Q: What surface of the target does the binder cover?

A: A mostly helical face of a bacterial DUF7768 domain-containing protein, where hydrophobic patches lie among charged side chains. The structures and binding effects discussed here are all computed, not measured.

Q: The target sequence is: MLFEKPTSELPVVFTAQSKLHFYCRDAICEFVFNQGAVPVNPFRLYEYFLGDRVDRDLIRQANNNLIRKCDALWVFGETIADGVLFEILYAKKLKMPVKFYTVDSRVELIKEVSVKKLKFEEEVYTSTGLKHKELIEQITDQ

The starting 85-residue minibinder is: EDWEELIRSLSQEEILELLEQLADAGERDLAEAILRYIFNADPPAFFRLFLRIDDDNDELLDIFYMVYDNRSDSDDDDFFDDIDD

In silico complex, binder last:
Amino acid sequence: MLFEKPTSELPVVFTAQSKLHFYCRDAICEFVFNQGAVPVNPFRLYEYFLGDRVDRDLIRQANNNLIRKCDALWVFGETIADGVLFEILYAKKLKMPVKFYTVDSRVELIKEVSVKKLKFEEEVYTSTGLKHKELIEQITDQ
Amino acid sequence: EDWEELIRSLSQEEILELLEQLADAGERDLAEAILRYIFNADPPAFFRLFLRIDDDNDELLDIFYMVYDNRSDSDDDDFFDDIDD
């Protein structure tokens, strides 16, 4: 066979992280590549680097578009922030696989974690009106 | 607005049905305004509606995402303040 069509598609994953872990974004992206996937990380693409230079509504729309085009959502950080929780629930509505990892600025310290070990920031409980067990039930795969 | 009083009188199930009808009718701006009102007035109610929407309703899912992600119109972000300083 003289011709091959060298098409190779790696899974594309949306990397969900709180802004508190902004400085971990490079390690997160490196970790995803090491797992054989392509990272889509808004903090590496445009968030907070563009500041007020682009309409925030366009940035929000871009995040929405990117989540919908990814094959999976991977969450980094054991303590789930309010915005990250919403992205998890959104991904589940979209039938996307979801995985959970620790977060660190050093790639070798990022490890997969069980949903049962997750914690939530305090404002998650007040904003959702849900208790810890209920939140875990909503996050757990069907 | 006239619809705010109506929304306060409706059950959560009635609100969800209304939102689904508005999305189907292409009344996206009104659906967004209602959801923003609900989120600002009662965030737990917003989340309960979100959990109950039909997974197949792509338009309504999109509206929920945009309302949630646009929950703050202020440009204040603790991270940007830390970086710029």

How do they meet?

A: Binder helix 4 lies against the target's F86, L89 and K93, while helix 5 reaches across R60 to Y48 and F22. Edited positions always belong to the binder, and the residues they touch to the target. Each candidate is compared with the template, the best design so far.

Q: P44 rests on S127, T128 and G129, and F47 on F86, L89, S127 and T128. Would P to Q at position 44 with F to R at position 47 be expected to raise or lower binding?

A: Lower it sharply, most likely. No reliable pose emerges. Arginine may sit poorly on this hydrophobic patch, though losing proline could also matter.

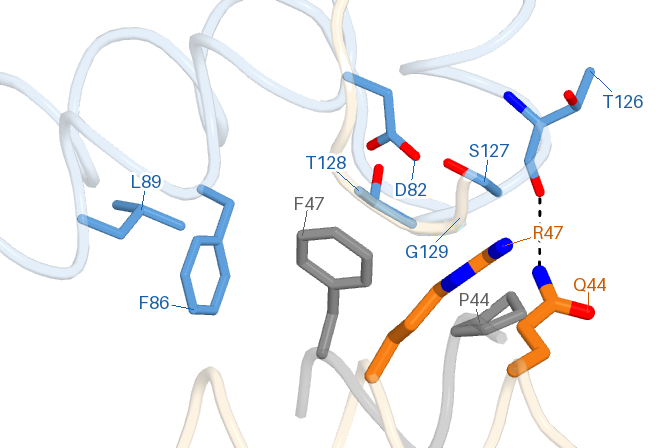
Edits at 44 and 47 near target F86, L89 and T128, with old side chains gray, new ones orange and target residues blue. Each close-up shows one of several predicted models, with close polar atoms joined by dashes; the text counts only contacts that most of the models share.

Q: F50 contacts F86, L89, Y90 and K93, while Y68 touches F86 and hydrogen-bonds to the backbone of D82 and G83. Does F to M at position 50 with Y to H at position 68 outperform the template?

A: No, it is predicted to fall far short, with no dependable placement. Both edits shrink aromatic residues beside F86, so either could be responsible.

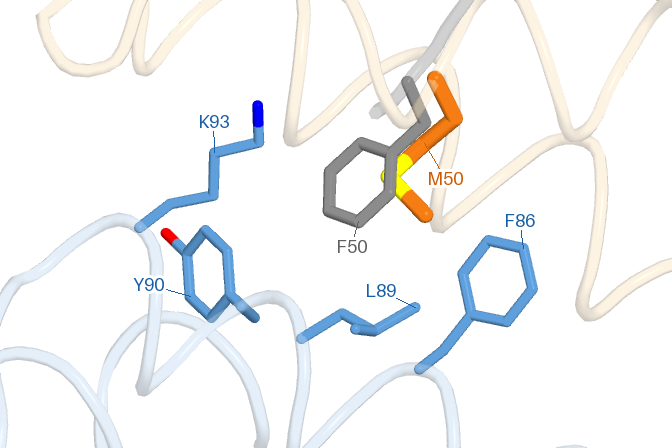
F to M at position 50, with target F86, L89, Y90 and K93.

Q: F50's neighbor L51 touches L89 and Q138. Give a verdict on F to E at position 50 with L to Y at position 51: is predicted binding tighter, looser or the same?

A: Much looser, by prediction, and the pose is uncertain. Burying a carboxylate against hydrophobic side chains is probably costly.

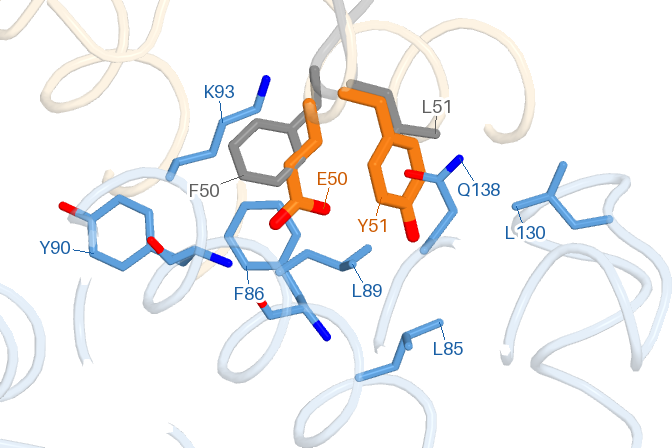
Edits at 50 and 51, overlaid on the template's pose, near target F86, L89 and Q138.

Q: D62 hydrogen-bonds to N64, and Y68 sits by D82. Is predicted binding lost with D to R at position 62 and Y to M at position 68?

A: Yes, predicted binding declines, without a trustworthy pose. Methionine cannot replace tyrosine's hydrogen bonds, and arginine may be repelled by the target's nearby R68.

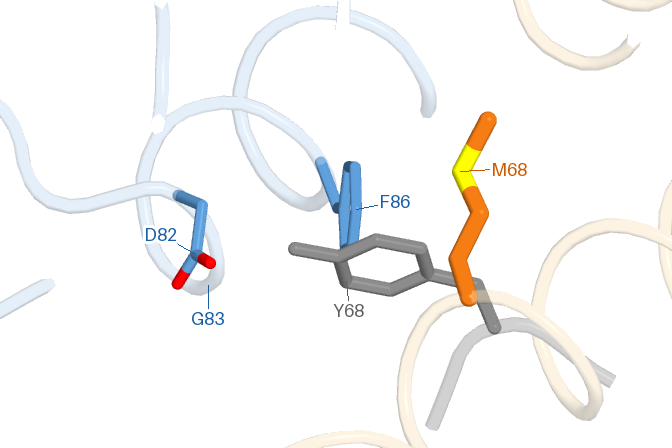
Y to M at position 68, with target D82, G83 and F86.

Q: N70 hydrogen-bonds to R60. Would N to K at position 70, with Y to H at position 68 beside D82 and F86, be expected to raise or lower binding?

A: Raise it, most likely, and this becomes the template. H68 hydrogen-bonds to D82 and keeps a ring against F86, while K70 forms a salt bridge with D57. Either may help. Histidine's fit here also casts suspicion on the earlier methionine at 50.

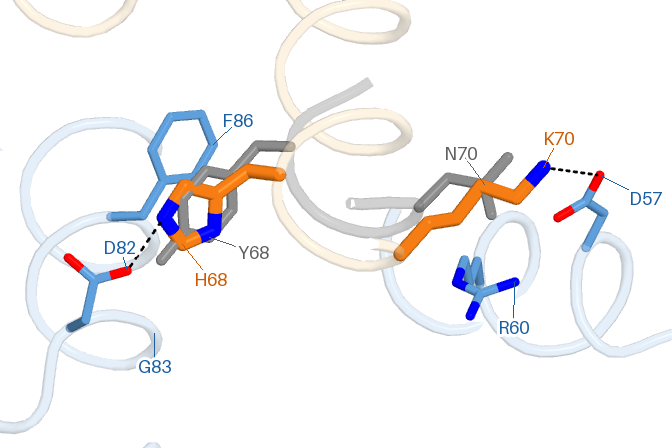
Edits at 68 and 70, with target D57, R60, D82 and F86.

Q: D69 now forms a salt bridge with R60, and F50 keeps its hydrophobic contacts. Does F to N at position 50 with D to K at position 69 beat the template?

A: No, it is computed to be far weaker. N50 touches only F86, and K69 pairs with E87 instead of R60. The new salt bridge apparently cannot make up for what is lost.

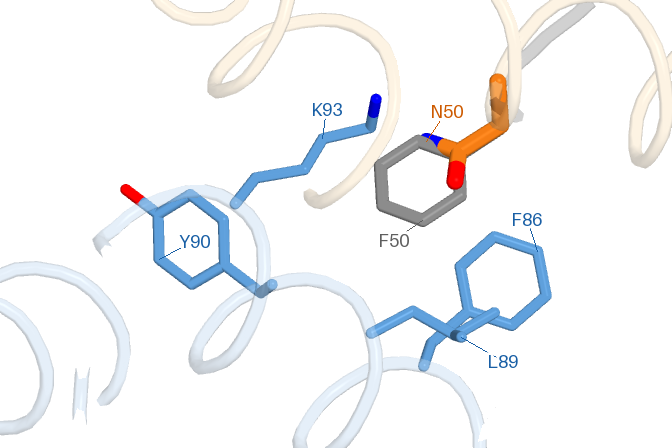
F to N at position 50, with target F86, L89, Y90 and K93.

Q: Y65 lies against N64, I67, F86 and Y90, while D77 bonds to Y48 and R56. What is the verdict on Y to V at position 65 with D to V at position 77?

A: Much looser in the model. V65 no longer reaches I67, and V77 makes no lasting contact. Reduced packing and lost polar bonds may both contribute.

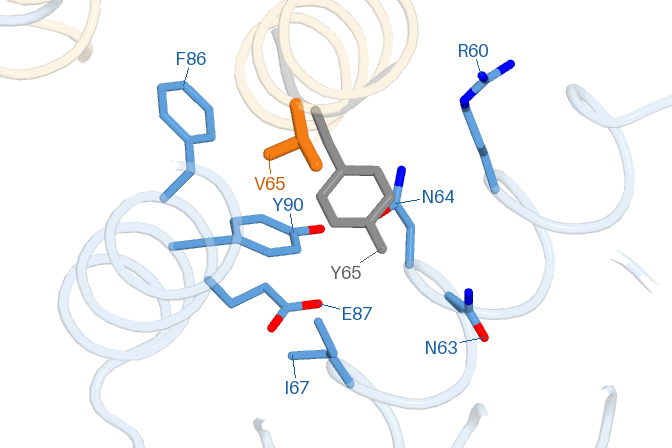
Y to V at position 65, with target N64, I67, F86 and Y90.

Q: F46 only grazes F86, which F50 presses against. Is modelled binding lost with F to M at position 46 and F to Y at position 50?

A: Yes, a steep drop is predicted, with no clear pose. Tyrosine keeps the ring, but its hydroxyl may not fit, and F46 could matter for the binder's own fold.

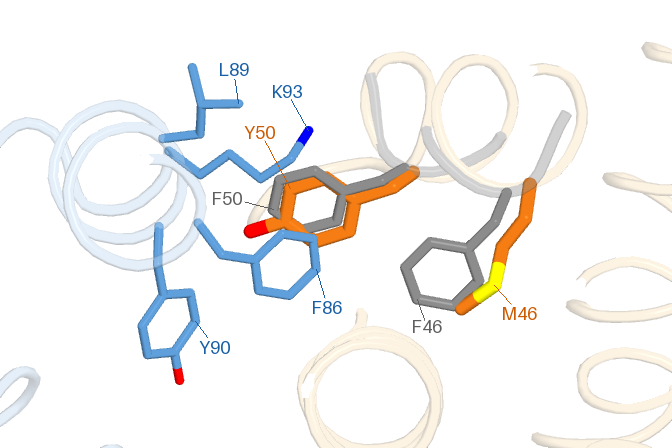
Edits at 46 and 50, with target F86, L89, Y90 and K93.

Q: D69 pairs with R60, and D76 pairs with K19 and touches Y48. Would D to E at position 69 with D to Y at position 76 be predicted to raise or lower binding?

A: Neither; predicted binding is about unchanged, so the template stays. E69 still touches R60 but approaches the like-charged E87, and Y76 just brushes E47. New contacts from the binder's F80 and I83 may offset the lost salt bridges.

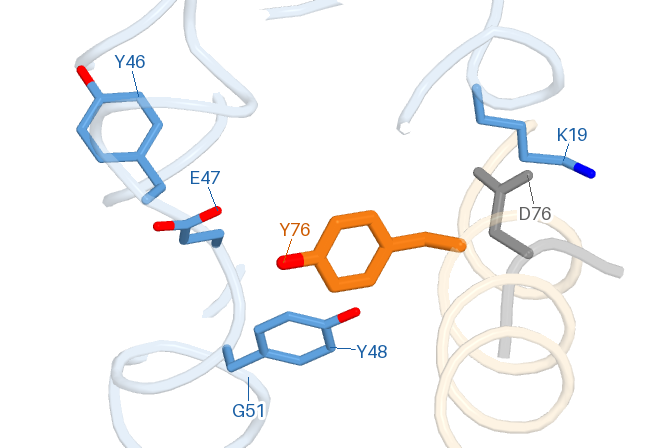
D to Y at position 76, with target K19, E47 and Y48.

Q: F47 now contacts L89, T128 and L130, while R71 has no stable partner. Does F to T at position 47 with R to L at position 71 outperform the template?

A: No, predicted performance is on par, and neither edit is kept. T47 touches only T128, and L71 stays unengaged. The binder's L51 picks up L89, perhaps compensating, so the ring at 47 seems dispensable.

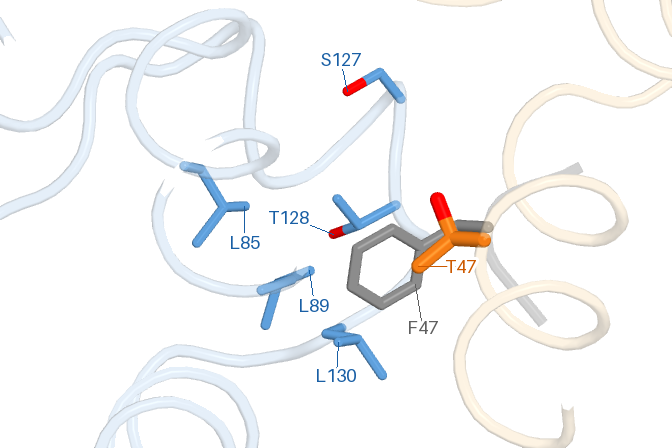
F to T at position 47, with target L89, T128 and L130.

Q: With Y65 against F86 and Y90, and D76 paired with K19, what is the verdict on Y to N at position 65 plus D to Y at position 76?

A: Far looser, the prediction says, with no convincing pose. Since Y76 was tolerated earlier, the likelier cause is small, polar asparagine facing aromatic rings.

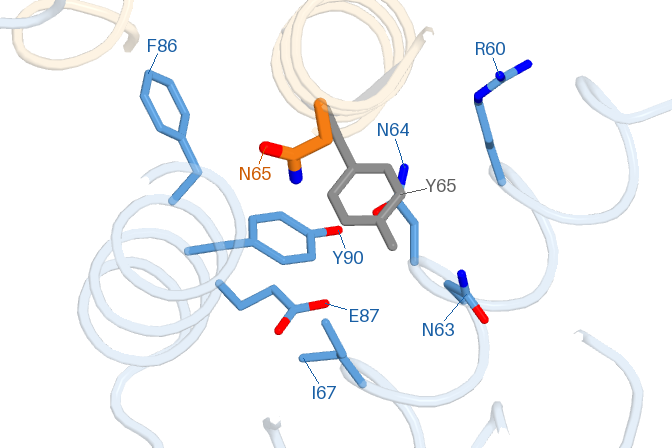
Y to N at position 65, with target I67, F86 and Y90.

Q: L61 and F50 both lean on K93. Is computed binding lost with F to Y at position 50 and L to K at position 61?

A: Yes, modelled binding falls heavily and the placement is unreliable. Tyrosine at 50 is suspect again, but a lysine beside K93 could also be repelled.

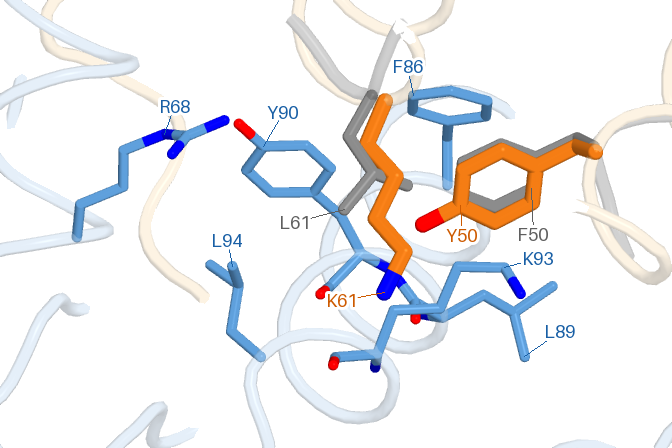
Edits at 50 and 61, overlaid on the template's pose, near target F86, Y90 and K93.

Q: Y65 covers N64, I67, F86 and Y90, and D69 pairs with R60. Would Y to M at position 65 with D to E at position 69 be expected to raise or lower binding?

A: Raise it, most likely, and both edits join the template. M65 nestles against F86, E87 and Y90, while E69 hydrogen-bonds to N64 and, through backbone, to R60. Long, flexible methionine may fit where valine and asparagine fall short, though glutamate could share the credit.

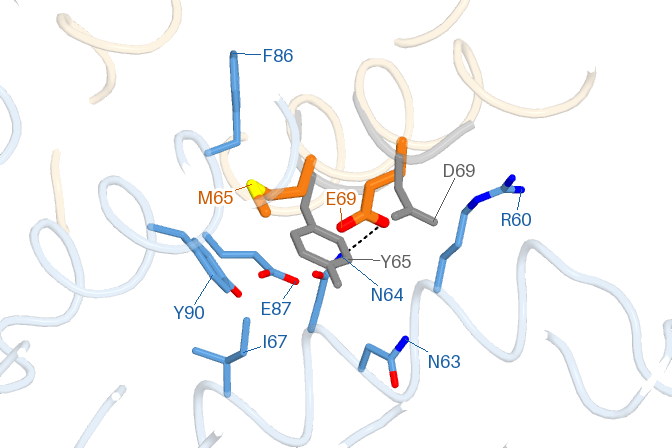
Edits at 65 and 69, with target R60, N64, F86, E87 and Y90.

Q: D55 forms salt bridges with K93 and K95, and R71 now does so with D82 and E123. Does D to Y at position 55 with R to F at position 71 beat the template?

A: No, it is expected to underperform. Y55 merely rests on K93, and F71 finds no regular partner. Giving up those charge pairs probably explains the decline.

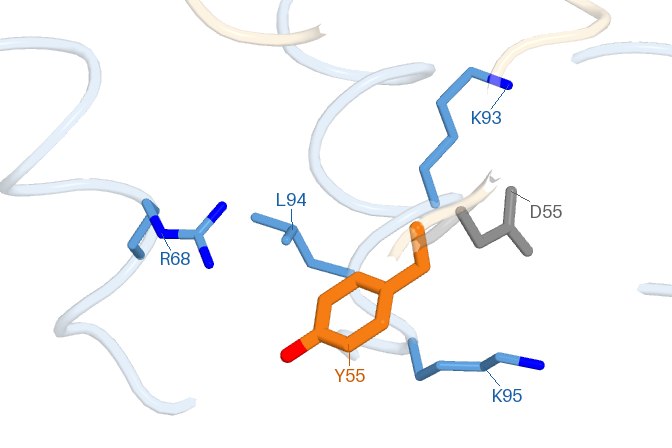
D to Y at position 55, with target K93 and K95.

Q: F50 contacts F86, L89 and K93, and H68 bonds to D82. What is the verdict on F to A at position 50 with H to Y at position 68?

A: Predicted to be much looser, with no settled pose. Tyrosine worked at 68 in the starting design, so the gap left by alanine is the stronger suspect.

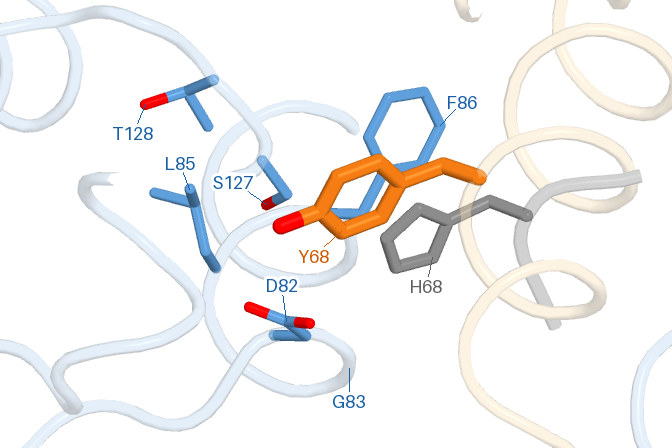
H to Y at position 68, with target D82, G83 and F86.

Q: D76 now pairs with K19 and R60, and F50 is still against F86 and L89. Is predicted binding lost with F to D at position 50 and D to L at position 76?

A: Yes, a large loss is predicted, and the pose is doubtful. Aspartate brings charge to a hydrophobic site, while leucine cannot form salt bridges; both may hurt.

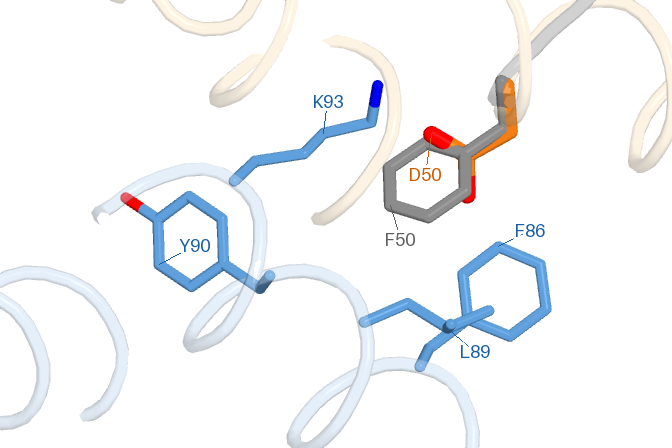
F to D at position 50, overlaid on the template's pose, near target F86, L89 and K93.

Q: Q21 makes no consistent target contact, and P43 touches S127. Would Q to A at position 21 with P to K at position 43 be predicted to raise or lower binding?

A: Raise it, most likely, so both are kept. A21 stays off the interface and K43 still touches S127, leaving the gain unexplained by contacts. Both new residues favor helices, which might steady the binder.

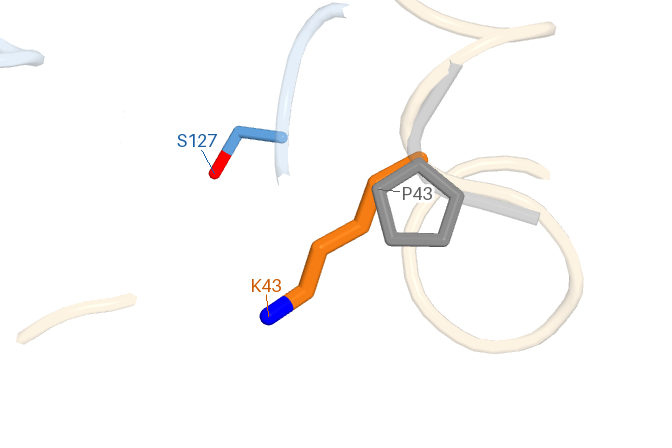
P to K at position 43, with target S127.

Q: Which design is best overall?

A: That one, predicted to bind far better than the start, with a confidently modelled interface. It carries A21, K43, M65, H68, E69 and K70.

Its sequence is: EDWEELIRSLSQEEILELLEALADAGERDLAEAILRYIFNADKPAFFRLFLRIDDDNDELLDIFMMVHEKRSDSDDDDFFDDIDD

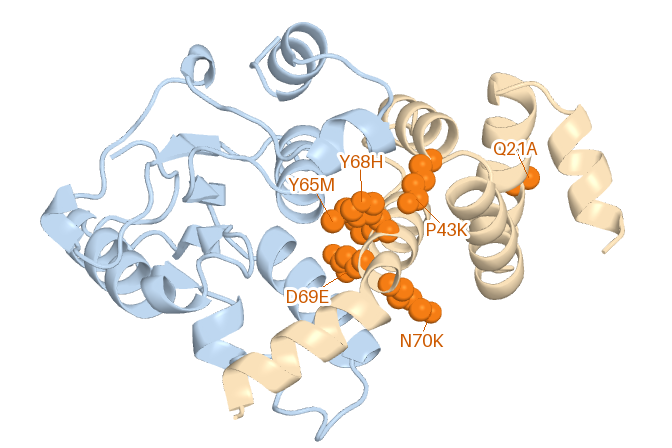
The final complex, with the target pale blue, the binder pale orange and side chains that differ from the start as orange spheres.

Q: What does this target want from a binder?

A: The predictions favor phenylalanine at 50, against the target's F86, L89 and K93. Every candidate replacing it fares far worse, although each carries a second edit. At 65 they favor a long, largely hydrophobic side chain such as methionine, and at 68 a hydrogen-bonding ring such as histidine near D82.

Around that core, they favor complementary charges: D55 facing the target's K93 and K95, K70 facing D57, and R71 facing D82, with E69 hydrogen-bonding beside R60. Positions 47 and 76 appear more forgiving. The changes to avoid are replacing F50, putting a short side chain at 65, and stripping the charges from 55 and 71 together.